User: What is the target, and where does the binder sit?

Model: It is an invasion associated locus B family protein from Alphaproteobacteria, possibly just one domain. The binder, a nanobody, is modelled against several strands and their adjoining loops. All structures and binding effects here are computed, not measured.

User: The target sequence is: MTGDGFMRRALVTTGAAIVAMAAAGFAHAQDQTQDRVVNGERFGAWTVNCEALAVNETVCVLNQRLVRSADRVFLAEFLAFDNAGEPGAFLAARVPLGVHFPSGFSIRPDQESEDVLELAWQSCATDLCEALIPLDAEQIEALSAADGAIAGYRPRFGADPLVFRVDLTGLADGLAALARATGNADADAGAEDDDTDASDAQTDQ

The starting nanobody, numbered sequentially along its chain, is: QVQLQESGGGLVQAGGSLRLSCAASGSDFSILIGGWYRQAPGKQREFVAISYGDGTKYAGSVKGRFTISRDNAKNTVYLQMNSLEPEDTAVYYCNVLIGLRHYWGQGTQVTVSA

Modelled complex:
């Protein structure tokens, strides 16, 4: 009767079991919007990292951590997160202490792009420095489509820049998933007078 | 638990100025991003300005007239609104990012009369 057995099986992904769960679901996925993200879920190079801040309060971001493969030295950690359900998003980079703030932190979607993204340094605390930029939809799309984005910053005055590749594929899909989850959570948590609108585009999705 | 208190709204004639404040209360936090959004009746909420570290970004319709700032010692985000126009009439909402969590204010009404 219920044709939603696939939906009830919920796209709960566990690390090792991800492959086995996906195989049978696609043929029957007339599915609608996912209304949550799952900790550990992947979108290209990004992993969803969720943190429970309080009872019934969870915050999720996209995360990736980069190390230099030759010697396993930590290079950077990137976080991406939605703008509280509003259009746009944010991208943050965390790097080891010792940065030359005036040189900035830059991401170039490809070597010939004129759309160099300049992240603003926030602070250095504990053992990391953090830089951040707001992204609009065009920037999200460009970064998600980039093949071989290059990031860089200078570790100290007069030093050569530290430059490295970052794989940003999956950014747009991941951010869209976070935004839907945030929108659903805000609606639920608002508990506002929601008797106003069931007016809804009934376009089946 | 973080709570936001917006203030500074009101009625002002075109060409006038207002300064909105958004004070965050609670313990042991730093604001990473402070922002202002607005919603006119019957319209979608729209971006106005954000502050992120030493960087700022403004909606085109307010650039040059509005200035966002913040006082981290007071955990307060400000929006100085100059040369106000009737089209700036809206409920203004503060949003702050603290840790990984977004917090919204309840909104403050700004009404600009011709």
């Amino acid at each position: 009767m219920t044709g939603d057995g696939f939906m009830r099986r919920a796209l709960v992904t566990t690390g090792a079991a991800i492959v086995a769960m996906a195989a049978a679901g696609f043929a029957h996925a007339q599915d609608q919007t996912q209304d949550r993200v799952v900790n550990g879920e992947r979108f290209g190079a990004w992993t969803v990292n969720c943190e429970a801040l309080a009872v019934n309060e969870t915050v999720c971001v996209l995360n990736q951590r980069l190390v230099r493969s030759a010697d396993r030295v930590f290079l950077a950690e990137f976080l991406a997160f939605d703008n509280a359900g509003e259009p746009g998003a944010f991208l943050a980079a965390r790097v080891p202490l010792g940065v030359h703030f005036p040189s900035g932190f830059s991401i170039r979607p490809d070597q010939e792009s004129e759309d160099v993204l300049e992240l603003a340094w926030q602070s250095c605390a504990t053992d990391l420095c953090e830089a951040l930029i707001p992204l609009d939809a065009e920037q999200i799309e460009a970064l998600s489509a980039a093949d071989g984005a290059i990031a860089g910053y200078r570790p100290r005055f007069g030093a050569d820049p530290l430059v490295f590749r970052v794989d940003l594929t999956g950014l747009a899909d991941g951010l869209a998933a976070l935004a839907r989850a945030t929108g659903n959570a805000d609606a639920d948590a608002g508990a506002e007078d929601d008797d106003t609108d069931a007016s809804d585009a009934q376009t089946d999705q | 638990q973080v709570q936001l208190q917006e203030s500074g709204g009101g009625l002002v004639q075109a060409g006038g100025s207002l300064r909105l404040s958004c004070a965050a209360s609670g313990s042991d936090f730093s604001i990473l991003i402070g922002g202002w959004y607005r919603q006119a009746p019957g319209k979608q909420r729209e971006f106005v300005a954000i502050s992120y570290g030493d960087g700022t970004k403004y909606a085109g319709s307010v650039k040059g007239r509005f200035t966002i700032s913040r006082d981290n010692a007071k955990n307060t985000v400000y929006l100085q609104m100059n040369s106000l126009e009737p089209e700036d009439t809206a409920v203004y909402y503060c949003n702050v990012l603290i840790g990984l969590r977004h917090y919204w204010g309840q909104g403050t009404q700004v009404t600009v009369s011709a």

What does His102Phe do in the nanobody's CDR3?

Model: His102 hydrogen-bonds to the backbone of target Asp82 and rests against Asn83, Ala84 and Phe90. Predicted binding is weaker with the swap, and no reliable pose emerges. Phenylalanine's inability to form that bond may matter. The starting design remains the template, the best so far, on which each swap is made.

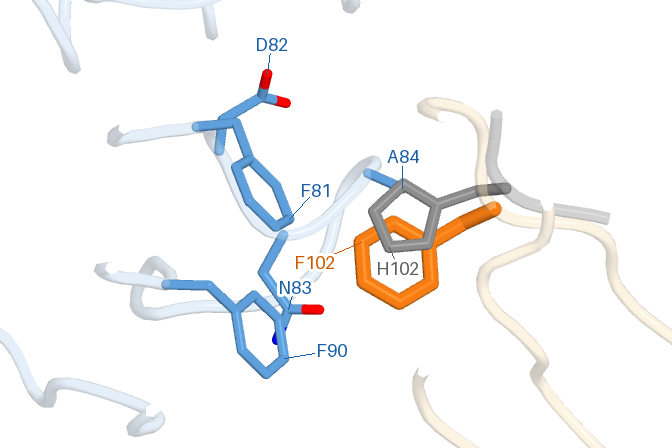
His102Phe near target Asp82, Asn83 and Phe90, with the old side chain gray, the new one orange and target residues blue. Only one of the repeated predictions is pictured each time, with dashes for its possible hydrogen bonds; the text counts only contacts that most of the models share.

User: What about Ile50Thr with Leu100Met?

Model: Ile50 in CDR2 touches target Phe90 and Pro134, while Leu100 in CDR3 touches Val59 and Val61. The pair is predicted to bind worse, with uncertain placement. Threonine may be too small and polar for its greasy neighbors, though either swap could be responsible.

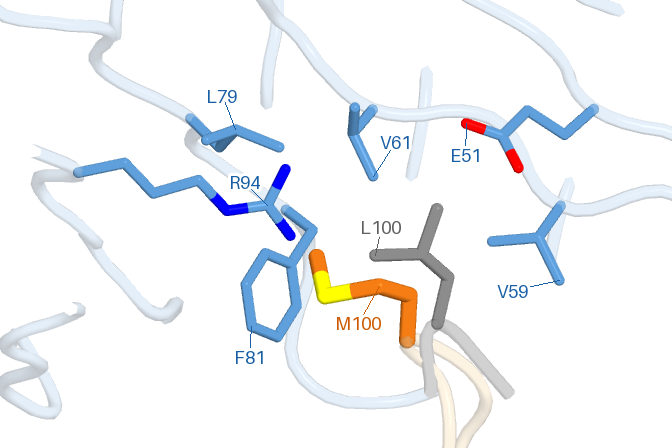
Leu100Met near target Val59, Val61 and Phe81.

User: And Leu97Ile in CDR3?

Model: Leu97 lies against target Phe81. The modelled interaction gets stronger, making this the template. Ile97 meets Phe90 instead, and the nanobody shifts: its Leu32 reaches target Gln122 and Leu132, and its Lys57 hydrogen-bonds to the Pro134 backbone, although His102 loses its Asp82 bond. Branching nearer the backbone may seat the loop better.

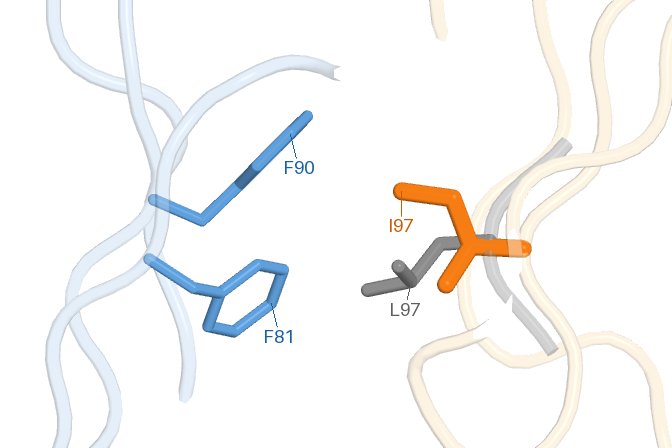
Leu97Ile beside target Phe81 and Phe90.

User: How does His102Tyr fare?

Model: His102 now rests on target Asn83 and Ala84. The swap is computed to be strongly unfavorable. Yet tyrosine hydrogen-bonds to Asn83 and the backbones of Asp82 and Ala84, and reaches Phe90. The pose moves and the nanobody's Lys57 leaves Pro134, so the larger ring may win local contacts at the expense of overall fit.

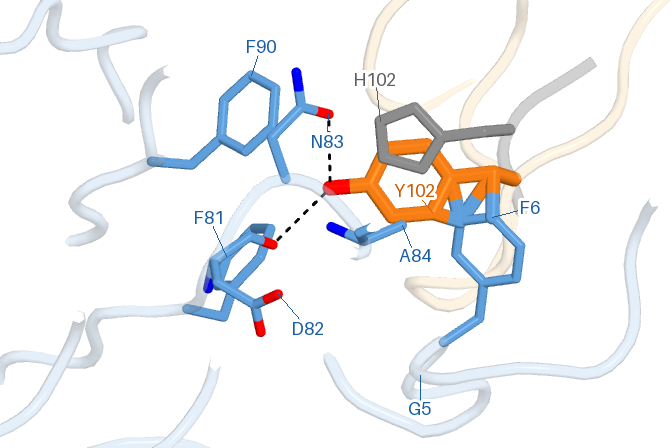
His102Tyr among target Asp82, Asn83, Ala84 and Phe90.

User: What happens with Gly55Phe in CDR2?

Model: Gly55 only grazes target Ala120. Predicted binding is much weaker, and the complex cannot be placed with confidence. A rigid, greasy ring may be a poor match for this spot near acidic Glu118.

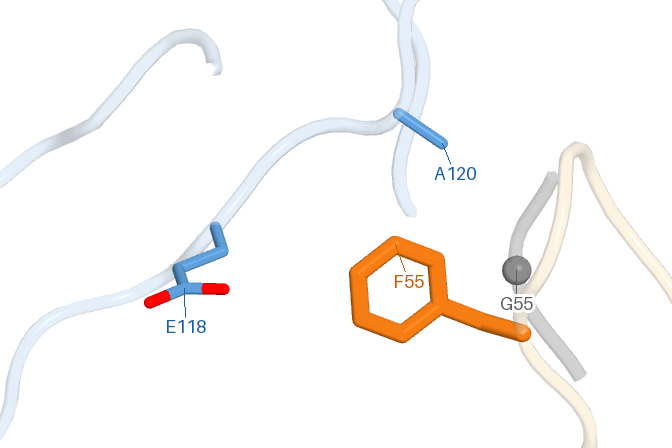
Gly55Phe near target Glu118 and Ala120.

User: And Arg101His with His102Phe, both in CDR3?

Model: Arg101 touches target Leu53 and forms a salt bridge with Glu57; His102 touches Asn83 and Ala84. This design is inferior by the score. His101 keeps Leu53 but loses the bridge, Phe102 adds Phe81 and Phe90, and the shifted nanobody's Leu32 leaves Leu132. The lost charge pairing may contribute, but the swaps cannot be separated.

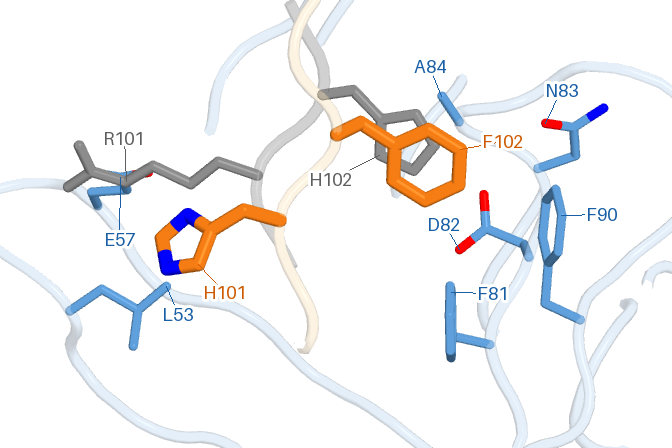
Arg101His and His102Phe with target Leu53, Glu57, Phe81 and Phe90.

User: What about Ile33Lys with Gly53Ser?

Model: Ile33 in CDR1 sits against target Phe90 and Leu132, and the backbone of Gly53 in CDR2 hydrogen-bonds to Gln122. The modelled interaction gets far weaker, leaving no dependable pose. Burying a charge among hydrophobic residues is usually costly, but this pair cannot establish that lysine is to blame.

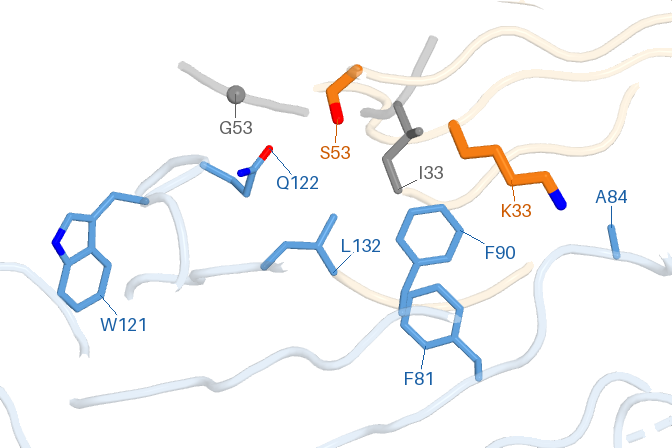
Ile33Lys and Gly53Ser near target Phe90, Gln122 and Leu132.

User: How about Tyr52His in CDR2?

Model: Tyr52 spreads across target Ala120, Leu132, Ile133 and Pro134. With histidine, the nanobody is predicted to bind much worse, and its position is unresolved. A smaller, more polar ring probably covers this hydrophobic patch poorly.

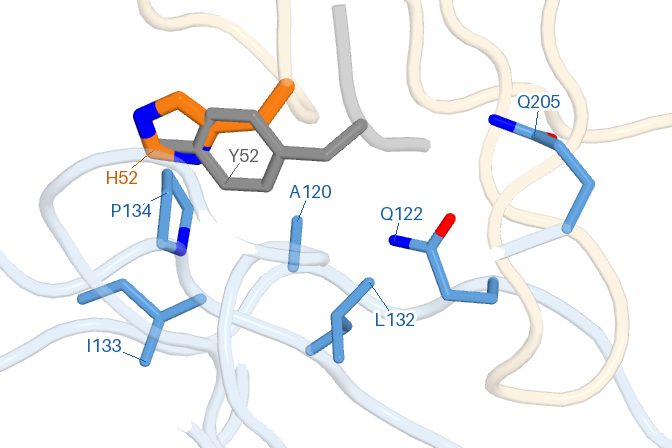
Tyr52His beside target Ala120, Leu132, Ile133 and Pro134.

User: What does Gly53Ser do alone?

Model: Gly53 supplies that backbone bond to target Gln122. Serine is computed to be highly unfavorable, with no trustworthy pose, so it could explain the earlier result without Ile33Lys. The loop may prefer a backbone shape that glycine adopts most easily.

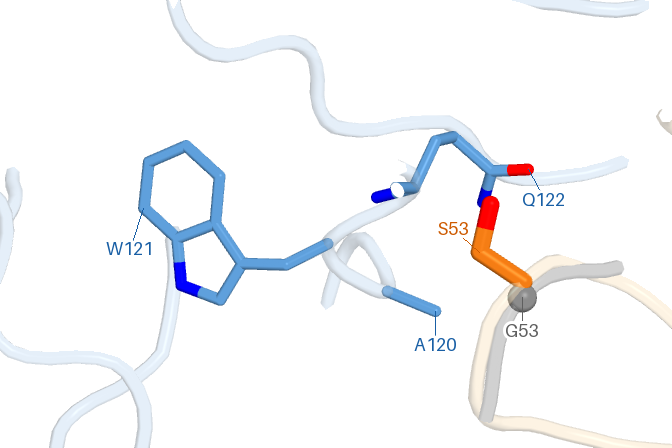
Gly53Ser, laid onto the earlier design's pose, near target Trp121 and Gln122.

User: And Tyr52Ile with Asp54Asn in CDR2?

Model: Tyr52 covers the target patch around Leu132, while Asp54 just brushes Ala120 and Trp121. By the score, the result is far inferior, and no convincing placement appears. Hydrophobicity alone may not replace tyrosine's broad ring, though Asp54Asn could also contribute.

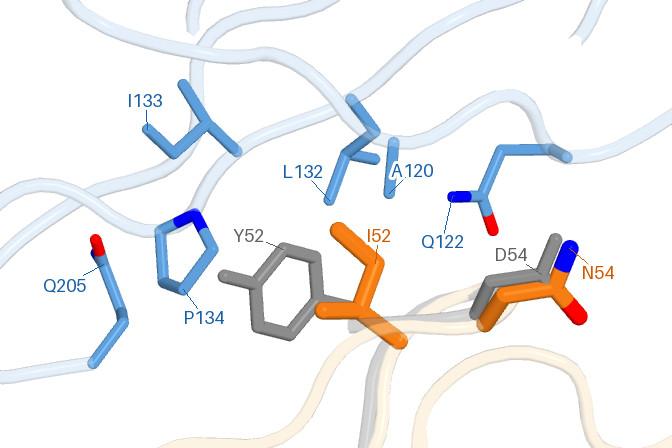
Tyr52Ile and Asp54Asn, laid onto the earlier design's pose, near target Ala120, Leu132 and Pro134.

User: What about Ile97Phe?

Model: Ile97 leans on target Phe90. Predicted binding becomes much weaker, and the pose is uncertain. Since leucine and isoleucine both fit here, the space probably suits a compact aliphatic side chain better than a ring.

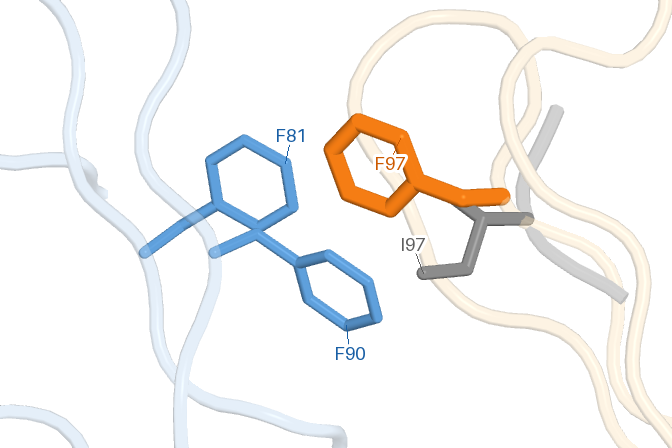
Ile97Phe beside target Phe81 and Phe90.

User: How does Leu100His fare?

Model: In the template, Leu100 contacts target Phe81. The swap is computed to be favorable and is carried forward. His100 keeps Phe81 and adds Val61. As the pose adjusts, the nanobody's Ile97 gains Phe81, while Leu32 leaves Leu132 and Arg101 leaves Leu53. A polar ring may suit this border between hydrophobic residues and charged ones such as target Glu130.

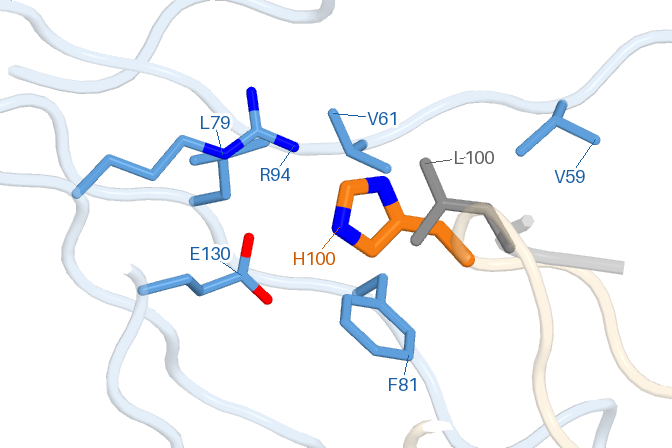
Leu100His among target Val61, Phe81 and Glu130.

User: And Gly55Arg with Gly99His?

Model: Gly55 skims target Ala120, and Gly99 in CDR3 hardly reaches Val59. Together the swaps are predicted to bind better, and both enter the template. Arg55 lies against Ala120 and His99 against Leu53. In the shifted pose, the nanobody's Leu32 regains Leu132, and Arg101 regains Leu53 and hydrogen-bonds to the Thr58 backbone, while Tyr52 loses Ile133. Filling unused space may help, but neither swap earns individual credit.

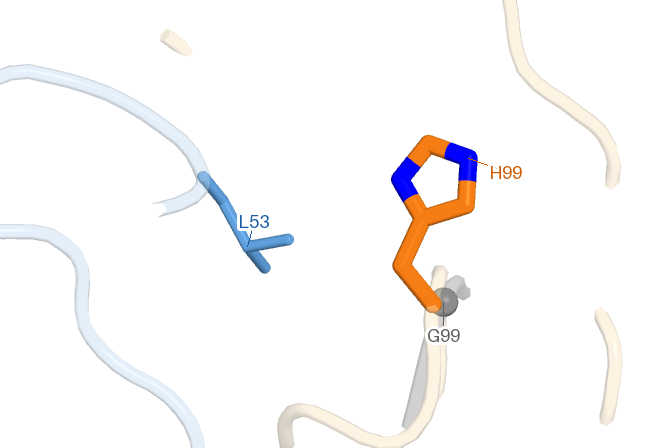
Gly99His beside target Leu53.

User: What happens with Leu32Asn and Arg55Ala?

Model: Leu32 in CDR1 touches target Gln122 and Leu132, and Arg55 touches Ala120. Predicted binding is essentially unchanged, so the template stays. Asn32 merely grazes Gln122 and Ser123, and Ala55 grazes Ala120. The nanobody's His102 gains Phe90, but Ile33 loses it, Arg101 loses its Thr58 bond and Tyr103 leaves Glu57. These contacts don't explain the tie, which suggests some tolerance at both positions.

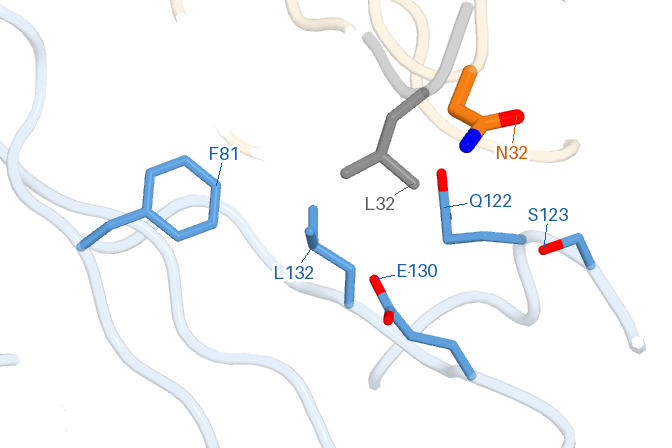
Leu32Asn near target Gln122, Ser123 and Leu132.

User: What about Ile33Val with Ile50Met?

Model: Ile33 contacts target Phe90 and Leu132, while Ile50 now touches only Pro134. The modelled interaction gets stronger, and this becomes the template. Val33 keeps both partners, Met50 spans Phe90 and Pro134, and the nanobody's Arg55 gains a hydrogen bond to the Leu119 backbone. Trimming one side chain while lengthening another may improve their joint fit around Phe90.

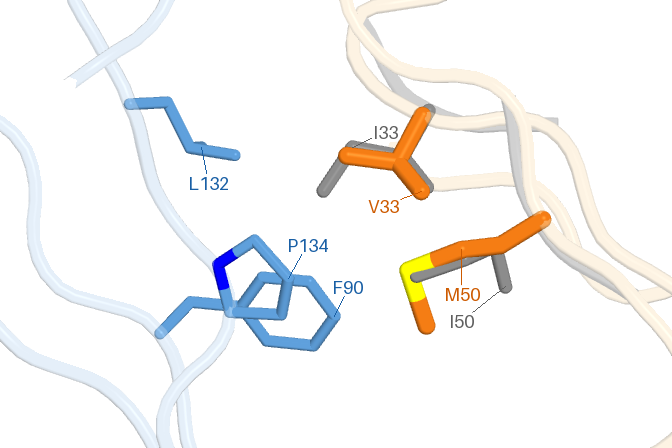
Ile33Val and Ile50Met with target Phe90, Leu132 and Pro134.

User: And Gly53Gln with His102Asn?

Model: Gly53 bonds through its backbone to target Gln122. His102 again bonds to the Asp82 backbone and touches Asn83 and Ala84. The design is predicted to bind worse. Gln53 lies against Gln122 and hydrogen-bonds to the Trp121 backbone; Asn102 bonds to the Asp82 and Ala84 backbones but leaves Asn83. The nanobody's Val33 loses Leu132 and Arg55 loses its Leu119 bond, so the new bonds may not repay the disturbance.

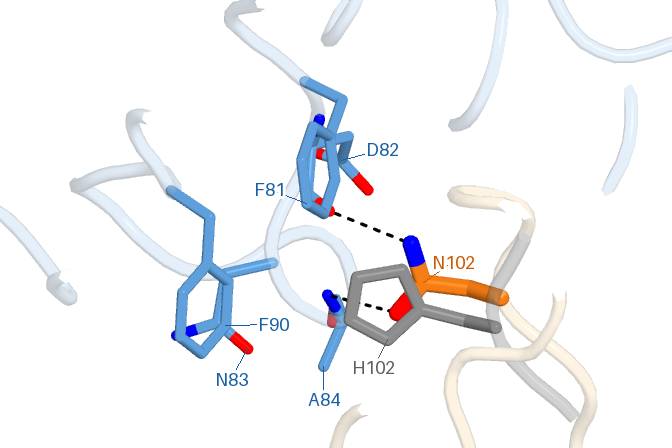
His102Asn near target Asp82, Asn83 and Ala84.

User: Which design is best overall?

Model: It carries Ile33Val, Ile50Met, Gly55Arg, Leu97Ile, Gly99His and Leu100His. Its predicted binding is far stronger than the starting design's, and its interface is confidently modelled.

Its sequence is: QVQLQESGGGLVQAGGSLRLSCAASGSDFSILVGGWYRQAPGKQREFVAMSYGDRTKYAGSVKGRFTISRDNAKNTVYLQMNSLEPEDTAVYYCNVIIHHRHYWGQGTQVTVSA

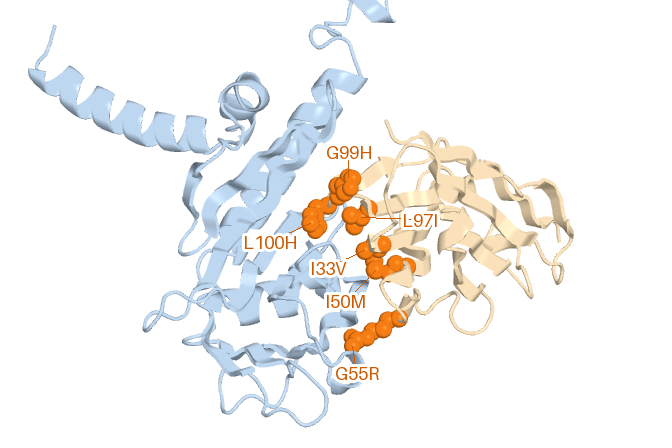
The final complex, with the target pale blue, the binder pale orange and side chains that differ from the start as orange spheres.

User: What does this target want from a binder?

Model: The predictions favor a fitted hydrophobic center over target Phe81, Phe90, Leu132 and Pro134: compact aliphatic side chains at nanobody positions 33 and 97, flexible methionine at 50 and tyrosine's broad ring at 52. Gly53 is preferred for the backbone bond to Gln122.

Around that center, they favor polar partners. The nanobody's His100 touches target Phe81 and hydrogen-bonds to Glu130, His102 bonds to the Asp82 backbone, and His99 and Arg101 meet Leu53, with Arg101 also bonding to the Thr58 backbone. Framework Tyr37 and Arg45, never varied, pair with target Asn83 and Glu86. Positions 32 and 55 seem more forgiving.

The predictions argue against phenylalanine at 55 or 97, larger rings at 102, and replacing Tyr52 or Gly53. Extra local contacts are worth pursuing only when the rest of the interface stays well seated.